Q: The target is a ferredoxin from Actinomycetes: MAPQGMTKAVMDRAITDALECLRICEETLSYCLHQGGRHVEAEHIKLMVDCAAICRTAAAFMARGSRFNAEISRICAQICQACAVDCAQFSGDEQMMRCAEQCRRCADSCTQMAAVAV

The starting minibinder is: DIYEEYEEARKEAAKEFIKIARKYRSGESKSAKEAELFETIFDLLAATPSNIEEKLEAFKKVLNN

Predicted complex (target, then binder):
Amino acid sequence: MAPQGMTKAVMDRAITDALECLRICEETLSYCLHQGGRHVEAEHIKLMVDCAAICRTAAAFMARGSRFNAEISRICAQICQACAVDCAQFSGDEQMMRCAEQCRRCADSCTQMAAVAV
Amino acid sequence: DIYEEYEEARKEAAKEFIKIARKYRSGESKSAKEAELFETIFDLLAATPSNIEEKLEAFKKVLNN
Repeated sequence: MAPQGMTKAVMDRAITDALECLRICEETLSYCLHQGGRHVEAEHIKLMVDCAAICRTAAAFMARGSRFNAEISRICAQICQACAVDCAQFSGDEQMMRCAEQCRRCADSCTQMAAVAV
Repeated sequence: DIYEEYEEARKEAAKEFIKIARKYRSGESKSAKEAELFETIFDLLAATPSNIEEKLEAFKKVLNN
């Protein structure tokens, strides 16, 4: 459906957003470990770890032009969306809000990538 | 300072990653340097305060040779 040039632009954006999402999730994990308390609750930490891991994997798959890009992008979008919602619960915490925004941005990019990778 | 160097390096790393990705998608062979750079970029992006200097140095070495 999408023109070839649009597919390349969507993929490059998704790669860029996934790389930045990986970076900010790792930075935020370190931040959370220093904060303690609610920031180190097991389900929160596991979700952050999952988000970092899927962003790294999705970026690698997209970089190779994998035939599985639609599937990996859908999973990446789901995890990033969940991570964004989770991080946004830390009202007034600027680091968590920046992470939430990037996760939401990555979820959007990966959703579009999955749609064009069909 | 080291954090300013890191910010510049991660921006350059993202550009290099996209360059290599485009070569892969076009069917071009990647060099051994490009393959090593992929893993080094992931390490750089996941750097912590305790290893940021090490990861930054590793990235610069692979990028320059």

How does it sit on the target?

A: Two binder helices lie against a helical face. From the first, F17 rests on target I15, L19, A59 and A63, while arginines pair with target D12 and E20. From the second, F42 and L45 cover target L19 and L22, and E39 pairs with target R56. All structures and binding effects here are predictions, not measurements.

Q: What does A46D do, in the binder's second helix?

A: It is predicted to impair binding severely, so the starting design remains the baseline against which edits are compared. The alanine sits against target E26, and with aspartate the binder cannot be placed reliably. A larger side chain may crowd this spot, and repulsion between neighbouring acids could add to the cost.

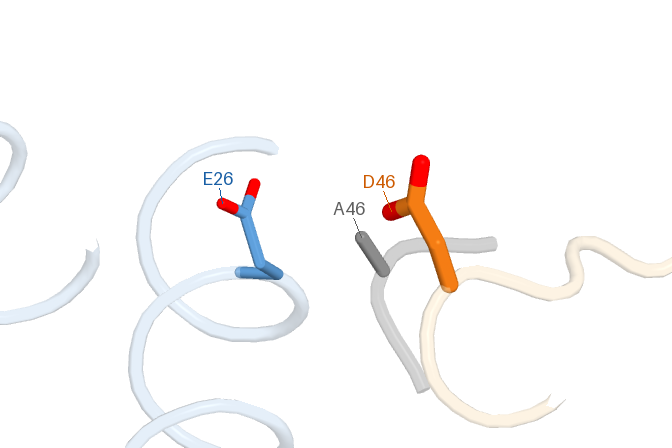
A46D beside target E26, with the old side chain gray, the new one orange and target residues blue. Throughout, dashed lines are the polar contacts of just the one model drawn; the text follows the consensus of the predictions, so the two can differ.

Q: And F17I, in the first helix?

A: Predicted binding is impaired. The ring spans target I15, L19, A59 and A63, whereas the variant has no dependable docked position. A shorter, branched side chain probably covers this nonpolar patch less well.

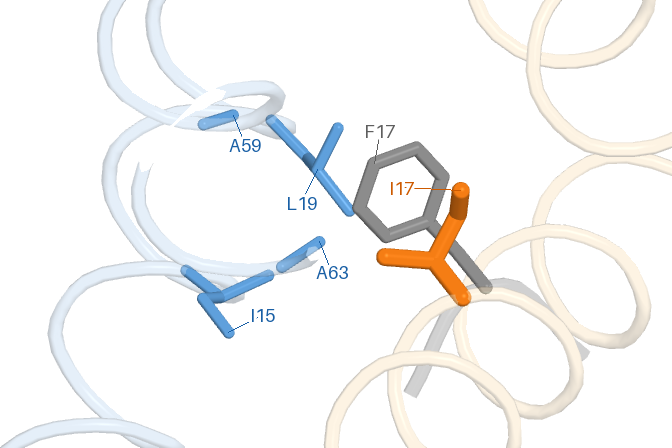
F17I with target I15, L19, A59 and A63.

Q: What about E39A, in the second helix?

A: This edit is expected to impair binding greatly. Alanine cannot keep the salt bridge to target R56, and the binder's placement becomes uncertain. An acid near that arginine may help orient the helix.

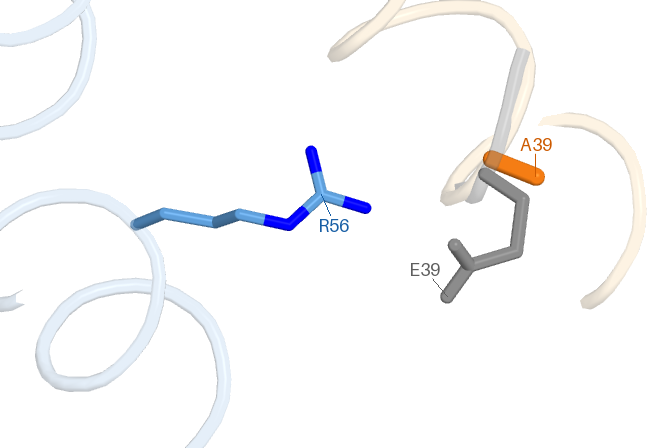
E39A beside target R56.

Q: How does L45F fare, further along that helix?

A: It is predicted to improve binding greatly and becomes the baseline. Leucine touches target L19, L22 and R23; phenylalanine keeps both leucines and meets E20 instead of R23. Binder F42 also trades target L22 for A59, and binder R25 reaches target G65. The broad ring plausibly fills this surface better.

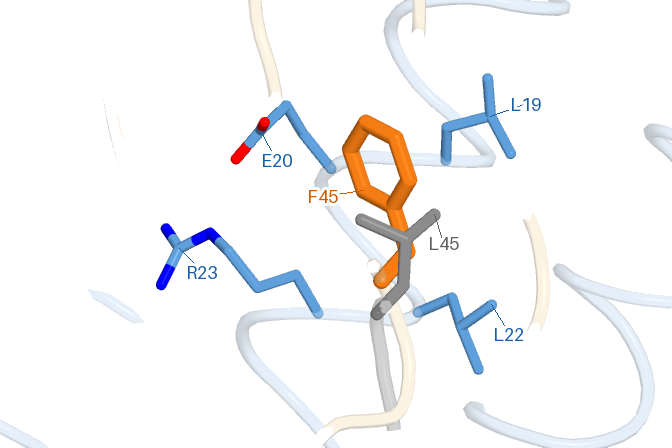
L45F with target L19, E20, L22 and R23.

Q: What happens with R10Y, in the first helix?

A: The prediction is a large impairment of binding. Arginine forms a salt bridge with target E20, despite lying against the like-charged R23. Tyrosine touches target L19 and R23 and hydrogen-bonds to the L19 backbone, which apparently cannot replace the charge pair. Binder F17 also loses target A59, and binder F45 loses target E20.

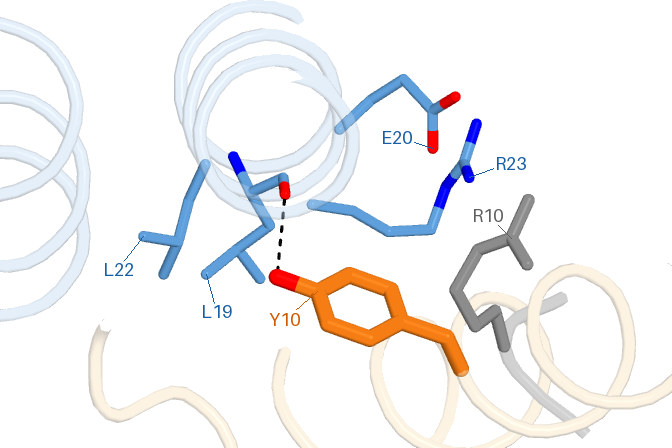
R10Y with target L19, E20, L22 and R23.

Q: And the variant F45I?

A: Modelled binding is strongly impaired. Isoleucine trades target E20 for R23, returning to leucine's contacts, while binder Y6 and R25 lose target R23 and G65 respectively. Being hydrophobic seems insufficient here.

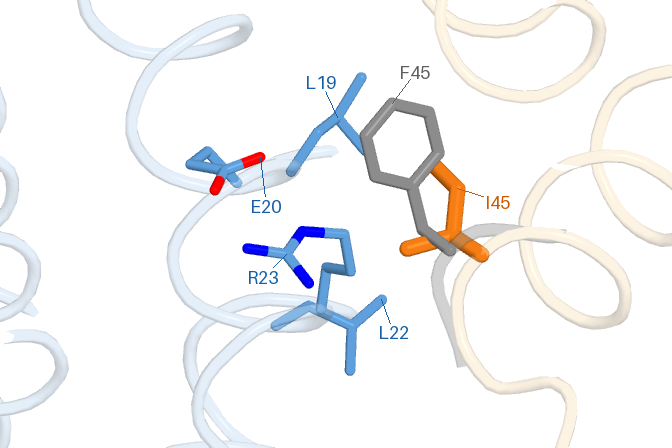
F45I with target L19, E20, L22 and R23.

Q: What does F45P do?

A: It is predicted to impair binding sharply. The ring that lies on target L19, E20 and L22 is gone, and no trustworthy complex emerges. Proline may also distort the binder's helix.

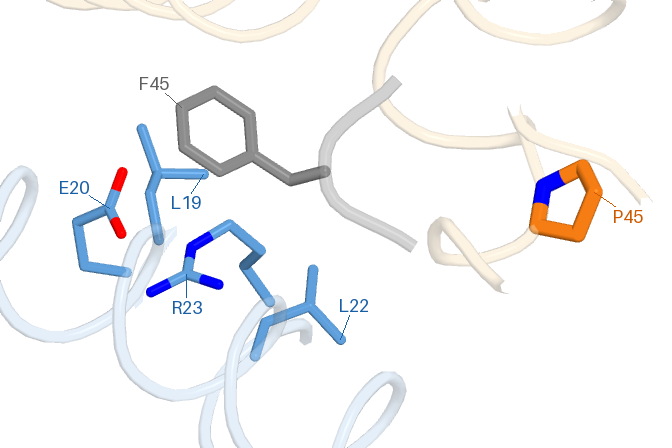
F45P laid onto the earlier design's pose, with target L19, E20, L22 and R23.

Q: How about R22G, in the first helix?

A: Predicted binding is about the same, and the baseline keeps arginine. R22 pairs with target D12 but also lies near the target's positive K8, while glycine makes no lasting contact. The attraction and repulsion may roughly cancel.

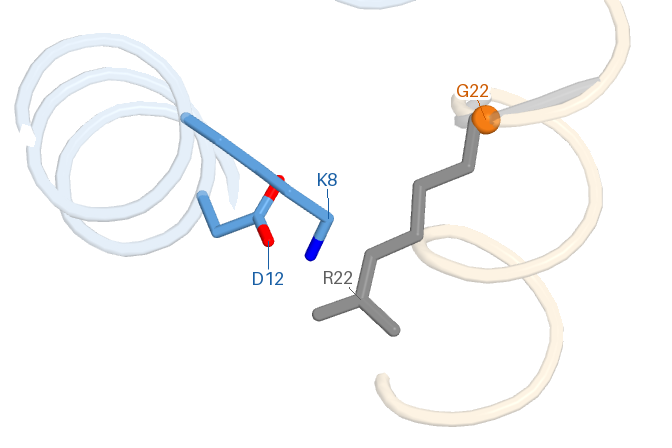
R22G with target K8 and D12.

Q: And next door, A21M?

A: Binding is expected to be heavily impaired. Alanine fits against target A63, and the methionine variant finds no convincing placement. There is probably too little room for a long side chain.

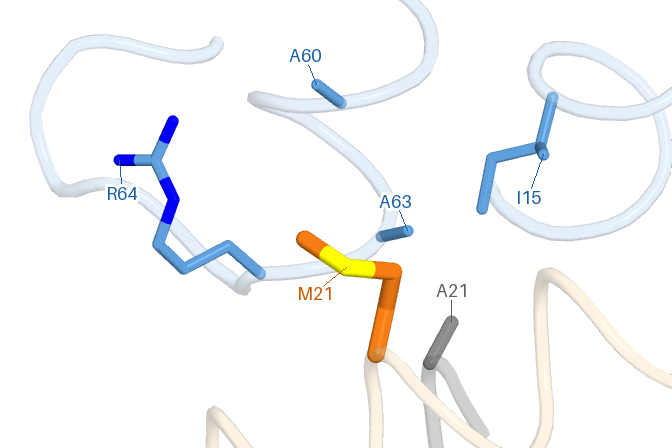
A21M with target I15, A60, A63 and R64.

Q: What comes of R10Q?

A: It greatly impairs predicted binding. Glutamine still touches target R23 but lacks the salt bridge to E20. Binder F45 shifts from target E20 to R23, and binder Y6 and R25 lose target R23 and G65. As with tyrosine, the missing positive charge seems the likeliest cause.

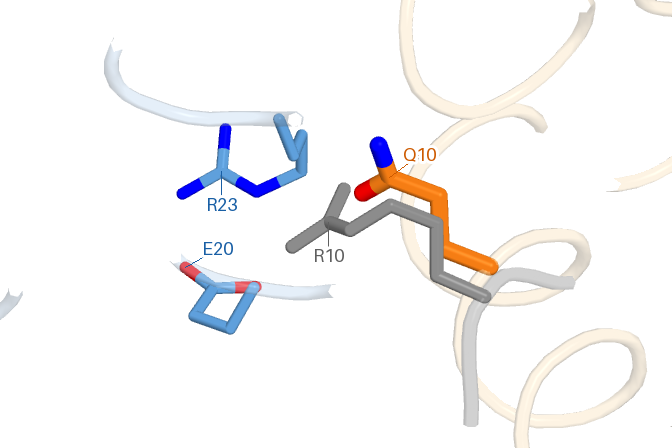
R10Q with target E20 and R23.

Q: What about R25A, late in the first helix?

A: This edit is predicted to impair binding. Arginine lies against target M11 and G65 and pairs with D12, whereas alanine holds no consistent contact. Both reach and charge probably contribute.

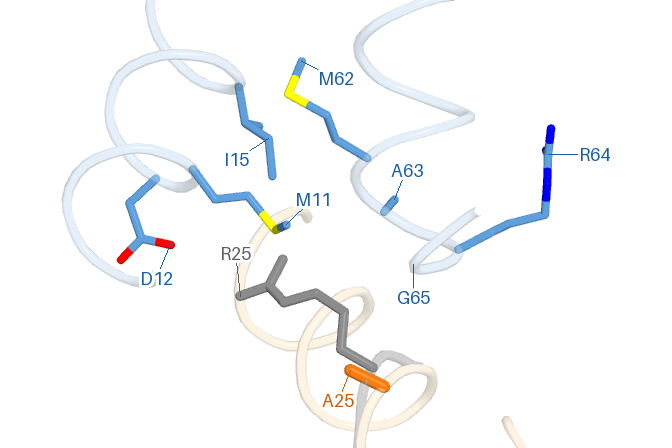
R25A with nearby target residues, including M11, D12 and G65.

Q: What does F42S do, in the second helix?

A: It is expected to impair binding severely. Phenylalanine covers target L19, R56, A59 and A60, but with serine it is unclear where the binder would sit. A small polar side chain probably leaves a gap over this largely nonpolar surface.

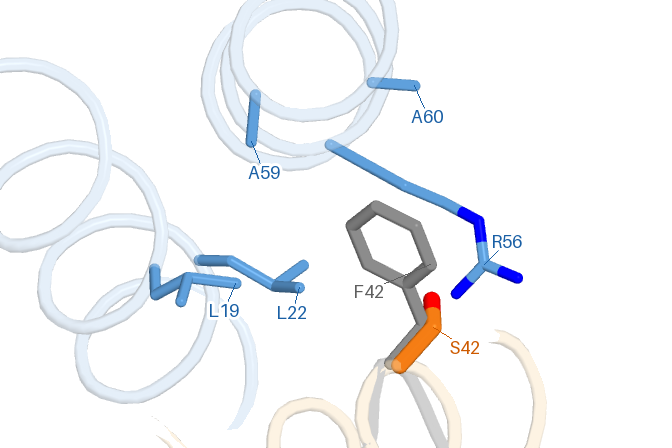
F42S laid onto the earlier design's pose, with target L19, L22, R56, A59 and A60.

Q: How does I18L fare, in the first helix?

A: It improves predicted binding and joins L45F in the baseline. In the preceding baseline, isoleucine touches only target D12; leucine also reaches I15, perhaps because it branches further from the backbone. The gain comes despite the loss of salt bridges from binder R22 to target D12 and binder E39 to target R56, so that last bridge alone may not explain E39A.

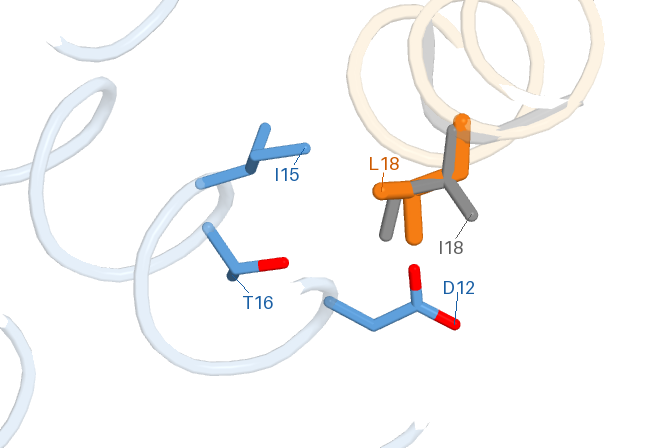
I18L with target D12, I15 and T16.

Q: And N65Q, at the very end of the binder?

A: Predicted binding is essentially unchanged, and the edit is not kept. Neither asparagine nor glutamine stays in touch with the target from this loop, so lengthening the amide side chain presumably matters little.

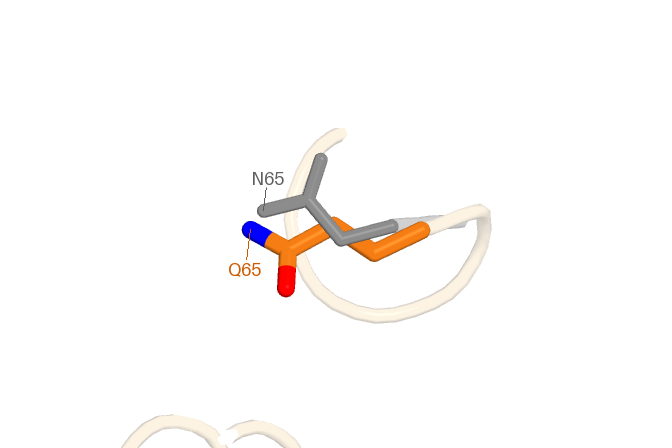
N65Q, with no target residue close enough to be drawn.

Q: What happens with F45M?

A: It is predicted to impair binding greatly. Methionine keeps target L22 and gains R23, but gives up L19 and E20. The salt bridges of binder R22 and E39 return, while binder D43 loses its bridge to target R56 and binder Y6 parts from target R23. Like leucine and isoleucine, this flexible chain appears to be a poor substitute for a flat ring.

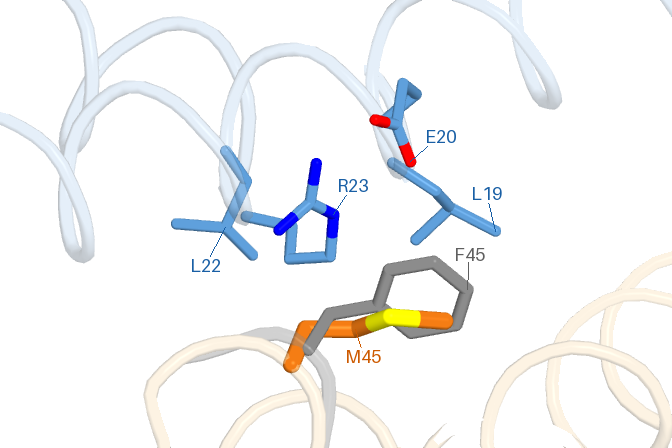
F45M with target L19, E20, L22 and R23.

Q: And F42L, one helical turn away?

A: This edit is predicted to improve binding, and the baseline takes it on alongside I18L and L45F. The ring touches target L19, R56, A59 and A60, whereas leucine touches only R56. Elsewhere, binder F38 gains target R64, binder P49 gains target S30, and binder A46 leaves target E26. The contacts at position 42 do not explain the gain by themselves. Leucine may let the helix settle differently while retaining nonpolar bulk that serine lacks.

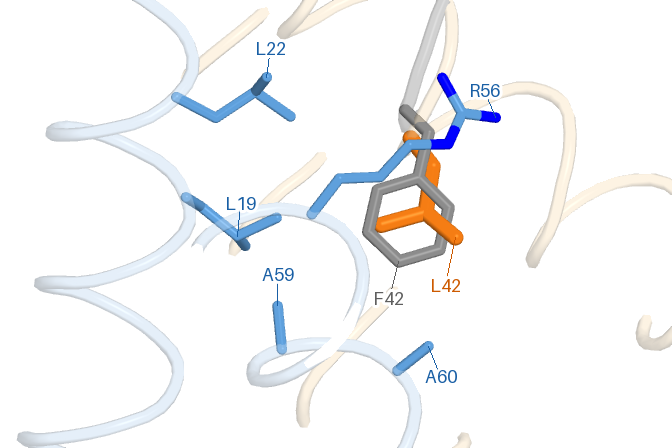
F42L with target L19, L22, R56, A59 and A60.

Q: What about P49T, in the loop after the second helix?

A: It leaves modelled binding much as it is, so proline stays. Proline rests against target S30, and threonine only grazes it. That contact at the edge of the interface seems to count for little.

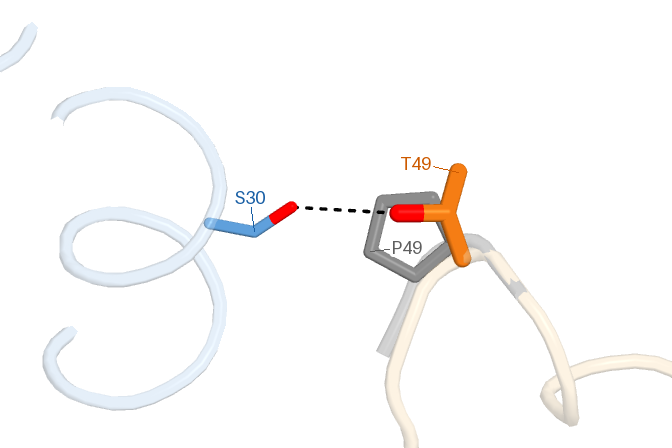
P49T beside target S30.

Q: How does the variant A46Y turn out?

A: Binding is predicted to be strongly impaired. In this baseline alanine touches target L22, and tyrosine touches both L22 and E26. The extra contact does not account for the loss, but taken with A46D, the result suggests that the helix lies too close to the target here to suit a larger side chain.

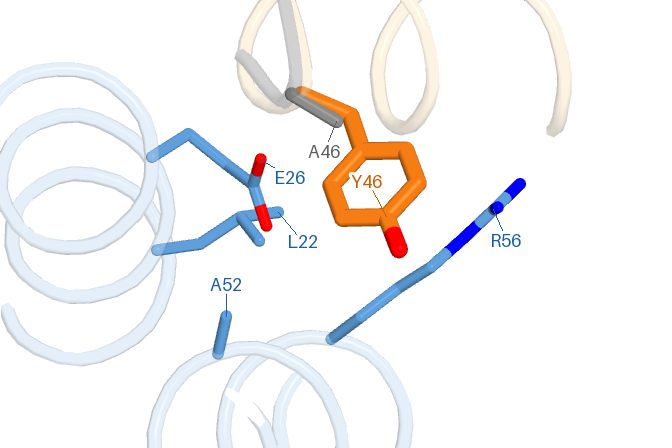
A46Y with target L22, E26, A52 and R56.

Q: And R22K, in the first helix?

A: The predicted effect on binding is neutral, and the baseline is unchanged. Arginine pairs with target D12 while lying against the target's like-charged K8; lysine keeps hold of neither. As with glycine, giving up these contacts appears to cost little.

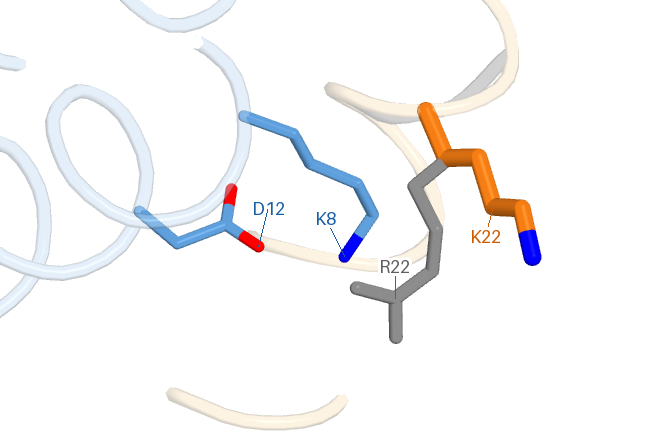
R22K with target K8 and D12.

Q: Which design ranks highest overall?

A: The one carrying I18L, F42L and L45F. Together these edits are predicted to improve binding greatly over the start, and the interface is modelled with confidence. Its sequence is: DIYEEYEEARKEAAKEFLKIARKYRSGESKSAKEAELFETILDLFAATPSNIEEKLEAFKKVLNN

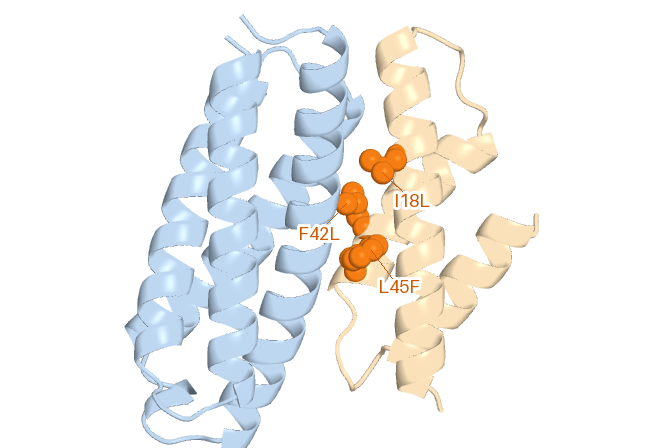
The whole final complex, with the target pale blue, the binder pale orange and the side chains changed by I18L, F42L and L45F as orange spheres.

Q: What does this target want from a binder?

A: The predictions favor a closely fitted nonpolar core with charged partners around it. Phenylalanine suits binder position 17, over target I15, L19, A59 and A63, and position 45, over target L19 and L22. Leucine is preferred at binder positions 18 and 42, and a small alanine at 21 and 46. Around that core, they favor binder R10 facing target E20, binder R25 facing target D12 and M11, and binder E39 near target R56.

They disfavor replacing either ring with a nonaromatic side chain, putting serine at 42, enlarging either alanine, placing an acid beside target E26, or removing the charges at binder positions 10, 25 and 39. Binder positions 22, 49 and 65 tolerate the edits tried, so they look like the places with most freedom.